The target was a bacterial DUF6916 domain-containing protein.

Target sequence: MQLMTLERFAGCLGQGFDVDLGATSVALTLSEARPLPQNGFATTMRQPFSLLFRSGSSVVLPQKIYRMTNATVGPIEIFIVPVARDRQGIVYQAIFN

Starting minibinder sequence: MNLKEVLEKLKTVESIIVTREEMESLVKEIKEVYEKKGYRVFIQRFKGSESVVVRVSTFSGNYIVFTFFHPDPGDEYILRGQELPNQ

In silico complex, binder last:
Amino acid sequence: MQLMTLERFAGCLGQGFDVDLGATSVALTLSEARPLPQNGFATTMRQPFSLLFRSGSSVVLPQKIYRMTNATVGPIEIFIVPVARDRQGIVYQAIFN
Amino acid sequence: MNLKEVLEKLKTVESIIVTREEMESLVKEIKEVYEKKGYRVFIQRFKGSESVVVRVSTFSGNYIVFTFFHPDPGDEYILRGQELPNQ
């Protein structure tokens, strides 16, 4: 399994991630990629990080693992959770520990 | 509703609507219960939306995630829970 890193996603800032919902798809824009402090656990294999995605759709996706496609990283599966809704849409977070 | 009742109910429903007071009580209880078992609990609060995400790291490397999503101003939070492997 290839370890996803903050640096790989930082190269995708502002890019679209298409979420496969079967008959339709929802486009997310990667709006933030940020390192997180170590969470108090023993040494990990990877610096933890957070991604924020923004959708302009009015539909709130429930938290789960979604298959996504991005032009730079190709197909990927990411667990996202909704964390905000405002006039610009819905914000989702993914955490990689 | 307490954490035990929440966990049981989430076996049959996708989400539970809770008030802010219930959310704060559950966040405290989640931390207390899982830390007593030796797990590590991280609480993230989103200042703009006031949503809260609670992550519990287990000994297997899996996580339990409780999301208290606050989509609109007011007293209603949408609570979901799920256990998943670390990504």
């Amino acid at each position: 399994m290839q370890l996803m890193t903050l640096e790989r996603f930082a190269g995708c800032l502002g890019q679209g991630f298409d979420v496969d919902l079967g008959a339709t798809s929802v486009a997310l824009t990667l709006s933030e990629a940020r390192p997180l402090p170590q969470n108090g656990f023993a040494t990990t294999m990877r610096q933890p990080f957070s991604l924020l995605f923004r959708s302009g759709s009015s539909v709130v996706l429930p938290q789960k693992i979604y298959r996504m496609t991005n032009a730079t990283v190709g197909p990927i599966e990411i667990f996202i959770v909704p964390v905000a809704r405002d006039r610009q849409g819905i914000v989702y977070q993914a955490i990689f520990n | 509703m307490n954490l035990k009742e929440v966990l049981e109910k989430l076996k049959t429903v996708e989400s539970i609507i809770v008030t802010r007071e219930e959310m704060e009580s559950l966040v405290k209880e989640i931390k207390e219960v899982y830390e007593k078992k030796g797990y590590r609990v991280f609480i993230q609060r989103f200042k703009g939306s006031e949503s809260v995400v609670v992550r519990v790291s287990t000994f297997s490397g899996n996580y339990i995630v409780f999301t208290f999503f606050h989509p609109d101003p007011g007293d209603e939070y949408i609570l979901r829970g799920q256990e998943l492997p670390n990504q």

Every structure and outcome here was computed from models of the complex, and none was measured.

## Design 1: positions 44 and 51

Mutating the binder's glutamine 44 to histidine (strand 2) and serine 51 to leucine (strand 3) was predicted to destabilize the complex severely. Gln44 had hydrogen-bonded to target Gln93, and Ser51 to the backbone of target Val83. The mutant could not be placed reliably, and the blame could not be divided between the mutations. The starting design remained the running best.

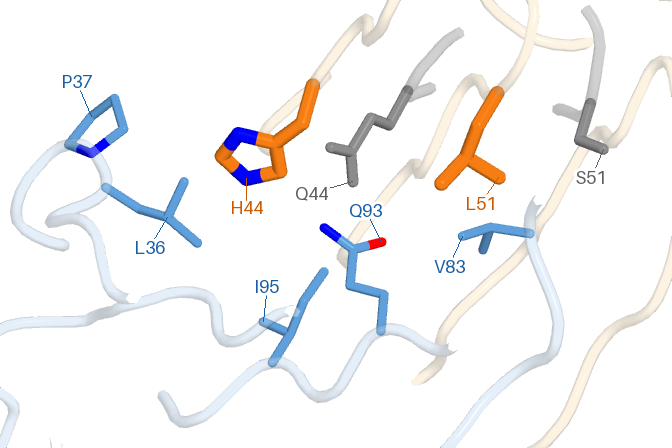
Glutamine 44 to histidine and serine 51 to leucine, with old side chains gray, new ones orange, and target residues, including Val83 and Gln93, blue. These views use one predicted model apiece and draw its polar contacts as dashes; a bond that most other predictions lack is treated as absent in the text.

## Design 2: positions 55 and 81

Arginine 55 to lysine (strand 3) with glycine 81 to serine (strand 5) scored below the running best. Lys55 still lay against target Ile95, while Ser81 lost glycine's faint contact with target Gln63. The binder shifted, and its Ser49 lost a hydrogen bond to the target backbone. Either mutation could have been responsible.

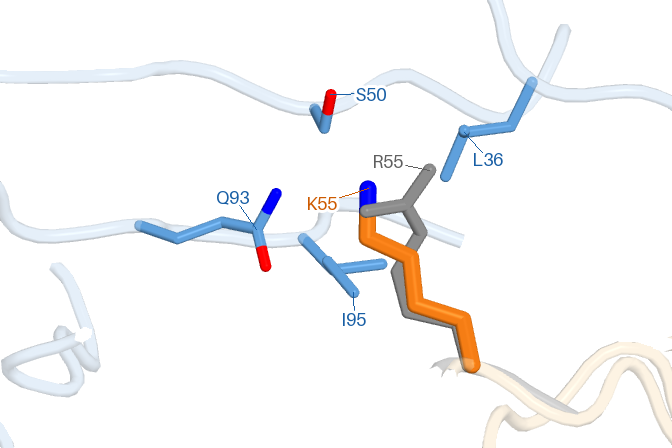
Arginine 55 to lysine near target Gln93 and Ile95, with the old binder overlaid on the new pose.

## Design 3: position 42

Phenylalanine 42 to aspartate, on strand 2, came out far ahead in the prediction and became the running best. Phe42 had no consistent partner, and Asp42 only grazed target Pro37, so local contacts hardly explained the gain. It may have come from a shift of the binder, which brought its Phe46 against target Leu52 and Ala84.

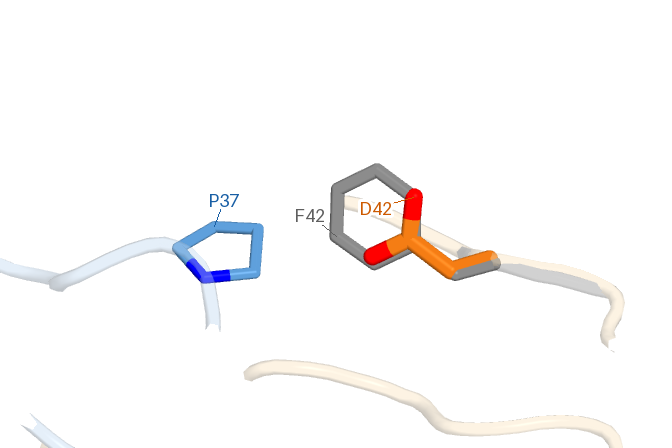
Phenylalanine 42 to aspartate near target Pro37, with the old binder overlaid on the new pose.

## Design 4: position 49

Serine 49 to leucine, in a binder loop, was computed to be highly unfavorable. In the running best, Ser49 hydrogen-bonded to the backbone of target Arg85. Leucine, which has no hydroxyl, rested against target Ala84 and Asp86 instead, probably a poor exchange for that bond.

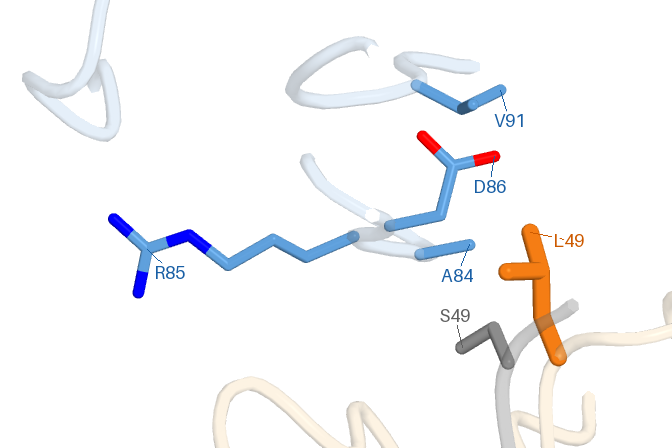
Serine 49 to leucine beside target Ala84, Arg85 and Asp86.

## Design 5: positions 61 and 63

Glycine 61 to lysine with tyrosine 63 to asparagine, both on strand 4, scored far below the running best. Tyr63 had contacted target Leu36, Pro48, Ile95 and Asn97 and hydrogen-bonded to the backbone of Pro37. In the shifted complex, Asn63 scarcely reached target Asn97 and Lys61 found no lasting partner. Losing the ring was a plausible cause, though it was not tested alone.

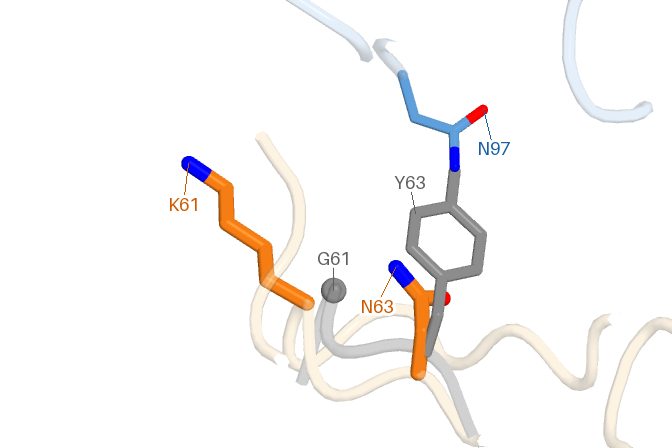
Glycine 61 to lysine and tyrosine 63 to asparagine with target Asn97, the old binder overlaid on the new pose.

## Design 6: position 80

Arginine 80 to tyrosine, on strand 5, was predicted to stabilize the complex and joined Asp42 in the running best. Arginine had touched only target Gln63, whereas tyrosine also reached Pro62 and Pro82. Aromatic rings stack well on prolines, which likely helped. The binder also moved, bringing its Glu14 against target Pro62.

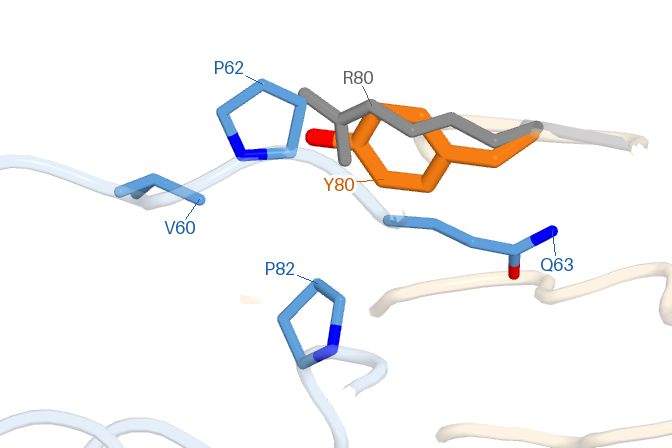
Arginine 80 to tyrosine among target Pro62, Gln63 and Pro82, with the old binder overlaid on the new pose.

## Design 7: position 80

Tyrosine 80 to glutamate made the design much less likely to bind, by the model. Glu80 kept contact with target Pro62 and Gln63, even hydrogen-bonding to the latter's backbone, but lost Pro82. The new bond apparently could not make up for replacing a ring with a charge on this largely nonpolar patch.

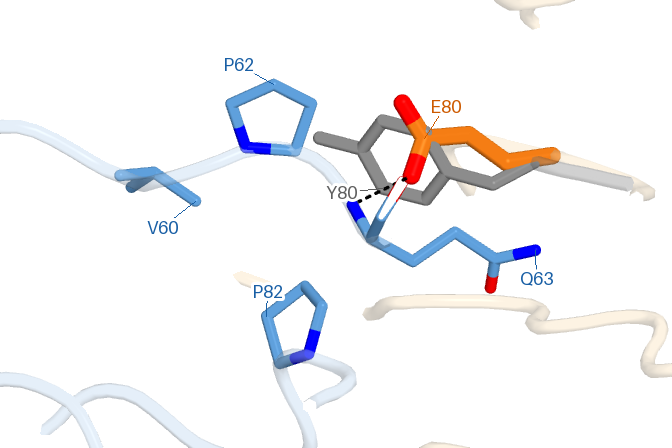
Tyrosine 80 to glutamate among target Pro62, Gln63 and Pro82.

## Design 8: position 69

Phenylalanine 69 to tyrosine, on strand 4, scored about level with the running best and was not kept. Both rings covered target Val60, Pro82, Val83 and Ala84, suggesting that the hydroxyl was tolerated but added little.

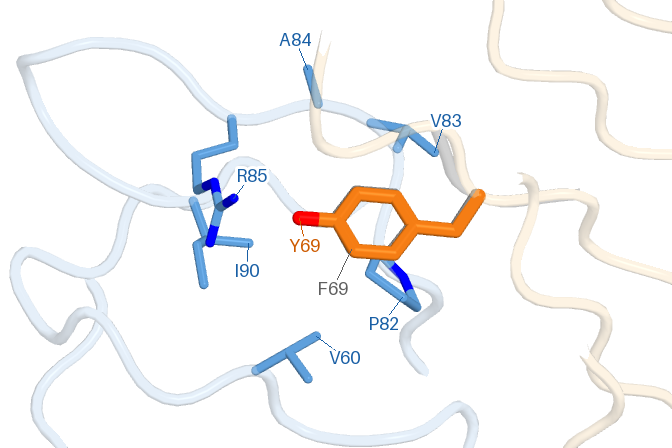
Phenylalanine 69 to tyrosine with target Val60, Pro82, Val83 and Ala84.

## Design 9: position 84

Leucine 84 to methionine, on strand 5, left the prediction essentially unchanged, so leucine stayed. Methionine preserved the contact with target Phe79 and extended to Ile95. Either hydrophobic side chain seemed adequate against the target's ring.

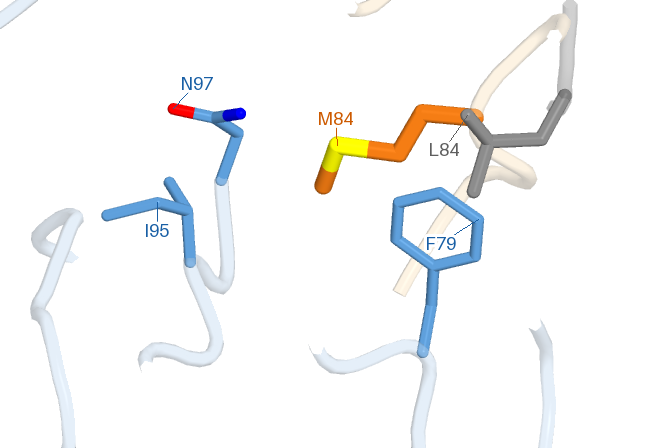
Leucine 84 to methionine near target Phe79 and Ile95.

## Design 10: position 53

Valine 53 to histidine, on strand 3, came out far behind in the prediction. Valine had lightly brushed target Val81 and Val83, while histidine hydrogen-bonded to target Gln93. The contacts alone did not explain the drop, though a larger, polar ring may be costly to bury beside those valines.

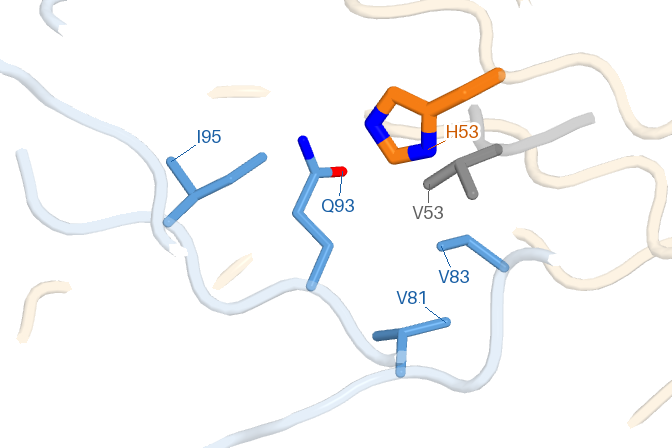
Valine 53 to histidine near target Val81, Val83 and Gln93.

## Design 11: positions 14 and 82

Glutamate 14 to tyrosine (loop) with glutamine 82 to valine (strand 5) was computed to be strongly unfavorable. Tyr14 gave up glutamate's contact with target Pro62. Val82 sat against target Gln63 and Phe79, which glutamine had only skimmed, but its side chain could form no hydrogen bond. The two effects could not be separated.

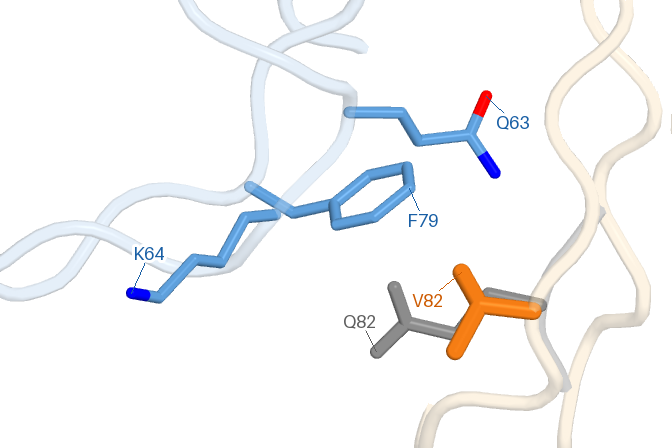
Glutamine 82 to valine beside target Gln63, Lys64 and Phe79.

## Design 12: positions 49 and 80

Serine 49 to phenylalanine with tyrosine 80 to histidine was predicted to destabilize the complex greatly. Ser49's hydrogen bond, by now to the backbone of target Val83, gave way to packing along Ala84, Arg85 and Asp86 as the binder shifted. His80 kept target Gln63 but lost both prolines. These losses echoed designs 4 and 7, so both may have contributed.

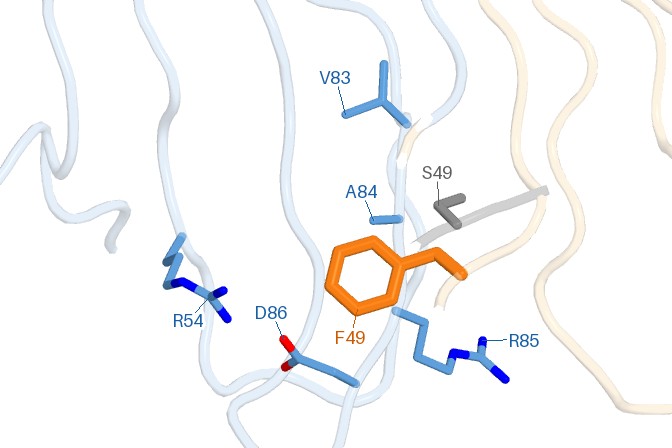
Serine 49 to phenylalanine beside target Ala84, Arg85 and Asp86.

## Design 13: position 51

Serine 51 to tryptophan scored far below the running best. Tryptophan spread across target Val60, Pro82 through Arg85, and Ile90, but serine's hydrogen bond to the Val83 backbone disappeared. So did the bond between binder Gln44 and target Gln93. The extra bulk probably disrupted polar pairings worth more than the added packing.

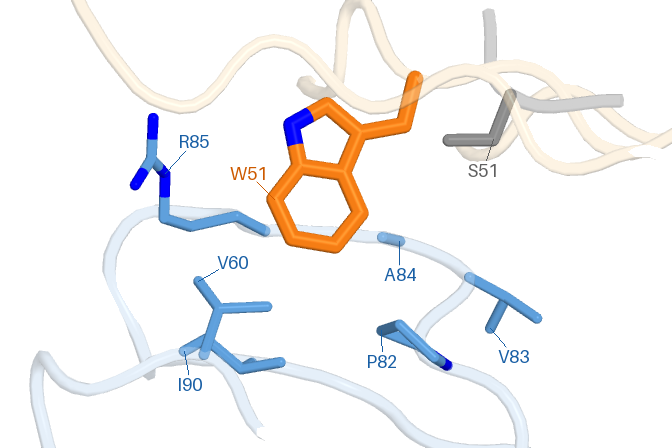
Serine 51 to tryptophan among target Val60, Val83, Arg85 and Ile90.

## Design 14: position 86

Asparagine 86 to proline, in the binder's tail, was computed to be roughly neutral and was not carried forward. Proline lost asparagine's hydrogen bond to the backbone of target Asn97, and binder Gln87 lost bonds to target Arg46 and Ile95. These bonds evidently mattered little, perhaps because chain ends tend to be mobile.

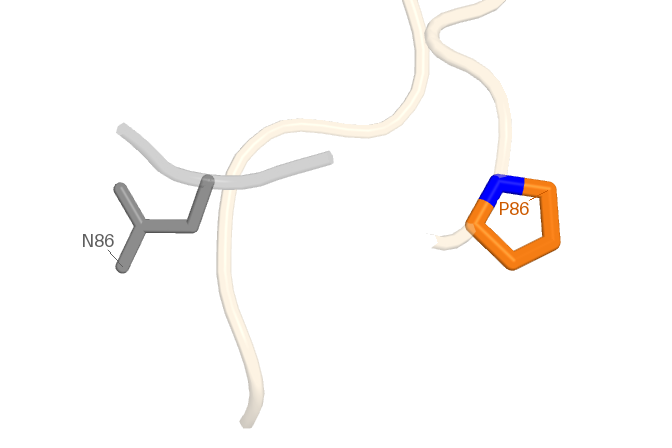
Asparagine 86 to proline, with the old binder overlaid on the new pose and no target residue close enough to draw.

## Design 15: positions 42 and 82

Aspartate 42 to phenylalanine with glutamine 82 to serine made the design more likely to bind, by the model, and both entered the running best. Asp42 no longer had a steady partner, whereas the restored Phe42 lay against target Asn39. Ser82 turned a marginal contact with target Gln63 into a hydrogen bond. Neither mutation could be credited alone, and given design 3, the preference at position 42 may depend on how the binder sits.

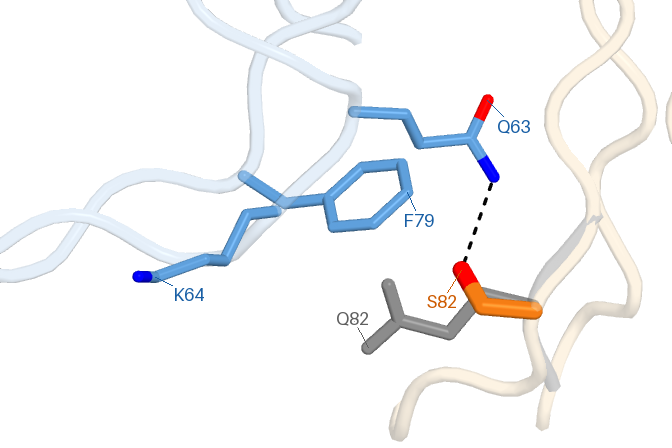
Glutamine 82 to serine beside target Gln63, Lys64 and Phe79.

## Design 16: position 59

Phenylalanine 59 to leucine, in a binder loop, came out about even in the prediction and was not kept. Both side chains leaned on target Phe41, so that contact did not appear to need an aromatic ring.

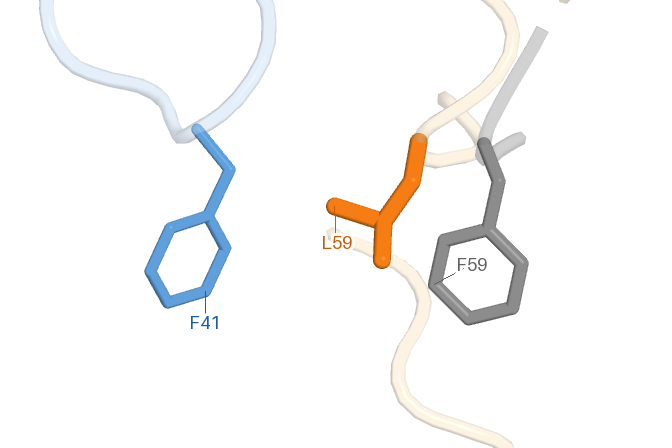
Phenylalanine 59 to leucine beside target Phe41.

## Design 17: position 39

Tyrosine 39 to methionine, in another binder loop, scored on a par with the running best, and tyrosine stayed. Its glancing contact with target Phe41 vanished with methionine, consistent with a peripheral position.

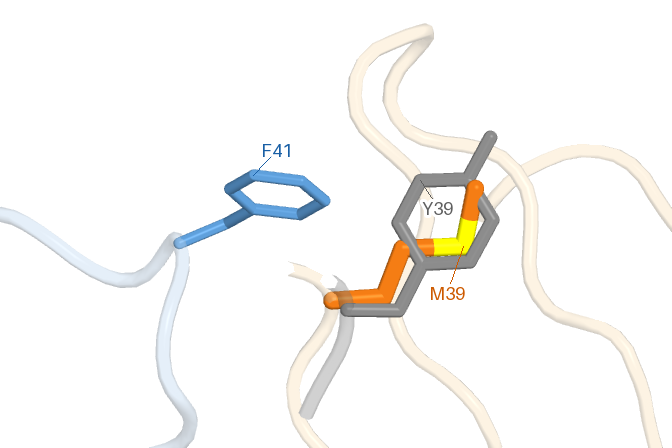
Tyrosine 39 to methionine near target Phe41.

## Design 18: position 69

Phenylalanine 69 to tyrosine, now alongside binder Phe42 and Ser82, was again computed to be neutral and was not kept. The ring still covered target Val60, Pro82, Val83 and Ala84, supporting the idea that packing mattered more here than the hydroxyl.

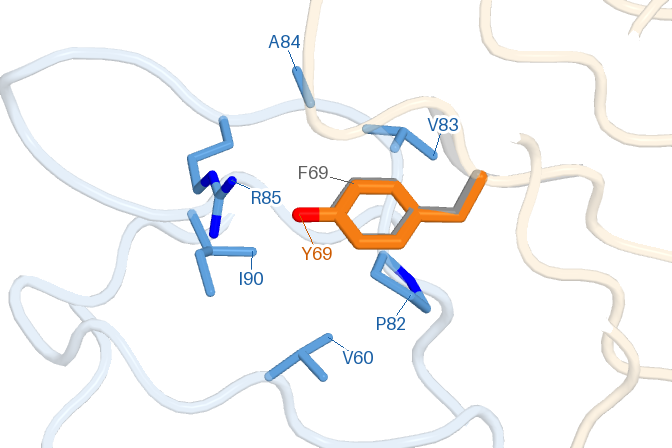
Phenylalanine 69 to tyrosine with target Val60, Pro82, Val83 and Ala84.

## Design 19: position 40

Arginine 40 to glycine, on strand 2, was predicted neither to stabilize nor to destabilize the complex appreciably, and the running best stood. Arginine had hydrogen-bonded to the backbone of target Asn39 and Gly40 and rested on Phe41. Glycine did none of this, suggesting that these contacts with the target loop contributed little.

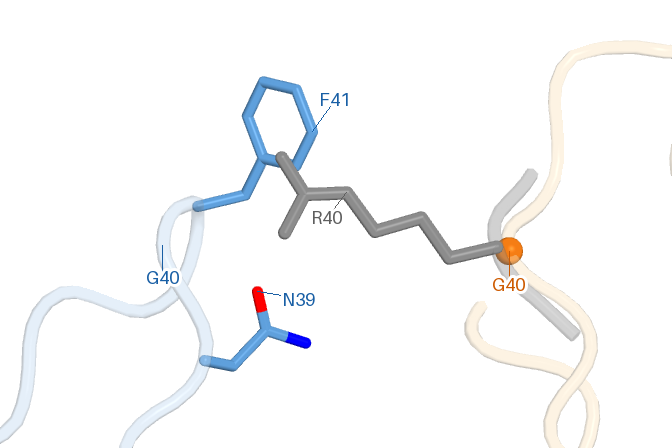
Arginine 40 to glycine near target Asn39, Gly40 and Phe41.

## What the predictions favor

The overall best was design 15, which scored far above the start. It differed from it only by arginine 80 to tyrosine and glutamine 82 to serine, and its interface was modelled with confidence.

Final sequence: MNLKEVLEKLKTVESIIVTREEMESLVKEIKEVYEKKGYRVFIQRFKGSESVVVRVSTFSGNYIVFTFFHPDPGDEYILYGSELPNQ

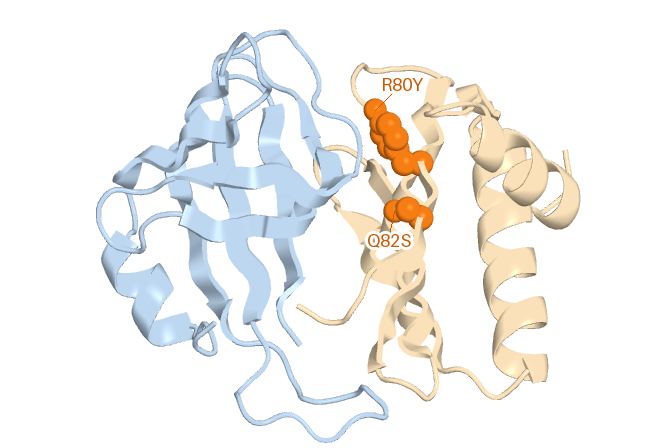
The final complex, with the target pale blue, the binder pale orange, and the changed side chains, Tyr80 and Ser82, as orange spheres.

The predictions favored aromatic rings over the target's nonpolar surface around Val60, Pro62 and Pro82: tyrosine at binder position 80, and phenylalanine or tyrosine at 69. Near target Val83 they favored small binder residues, with serines at 49 and 51 to hydrogen-bond to the backbone and valine at 53. Against target Phe79, either leucine or methionine served at binder position 84.

The best design also paired binder Ser82 and Thr67 with target Gln63, Gln44 with target Gln93, Tyr63 with target Asn97, and Asp72 with target Arg85 in a salt bridge, though none was tested alone. Binder positions 39, 40, 59 and 86 tolerated the mutations tried, and 42 showed no consistent preference.

The predictions argued against bulky side chains at binder positions 49, 51 and 53, and against a charge in place of the ring at 80. Extra packing or a new hydrogen bond did not rescue such mutations, which suggests that fitting the local size and polarity mattered more than touching more of the target.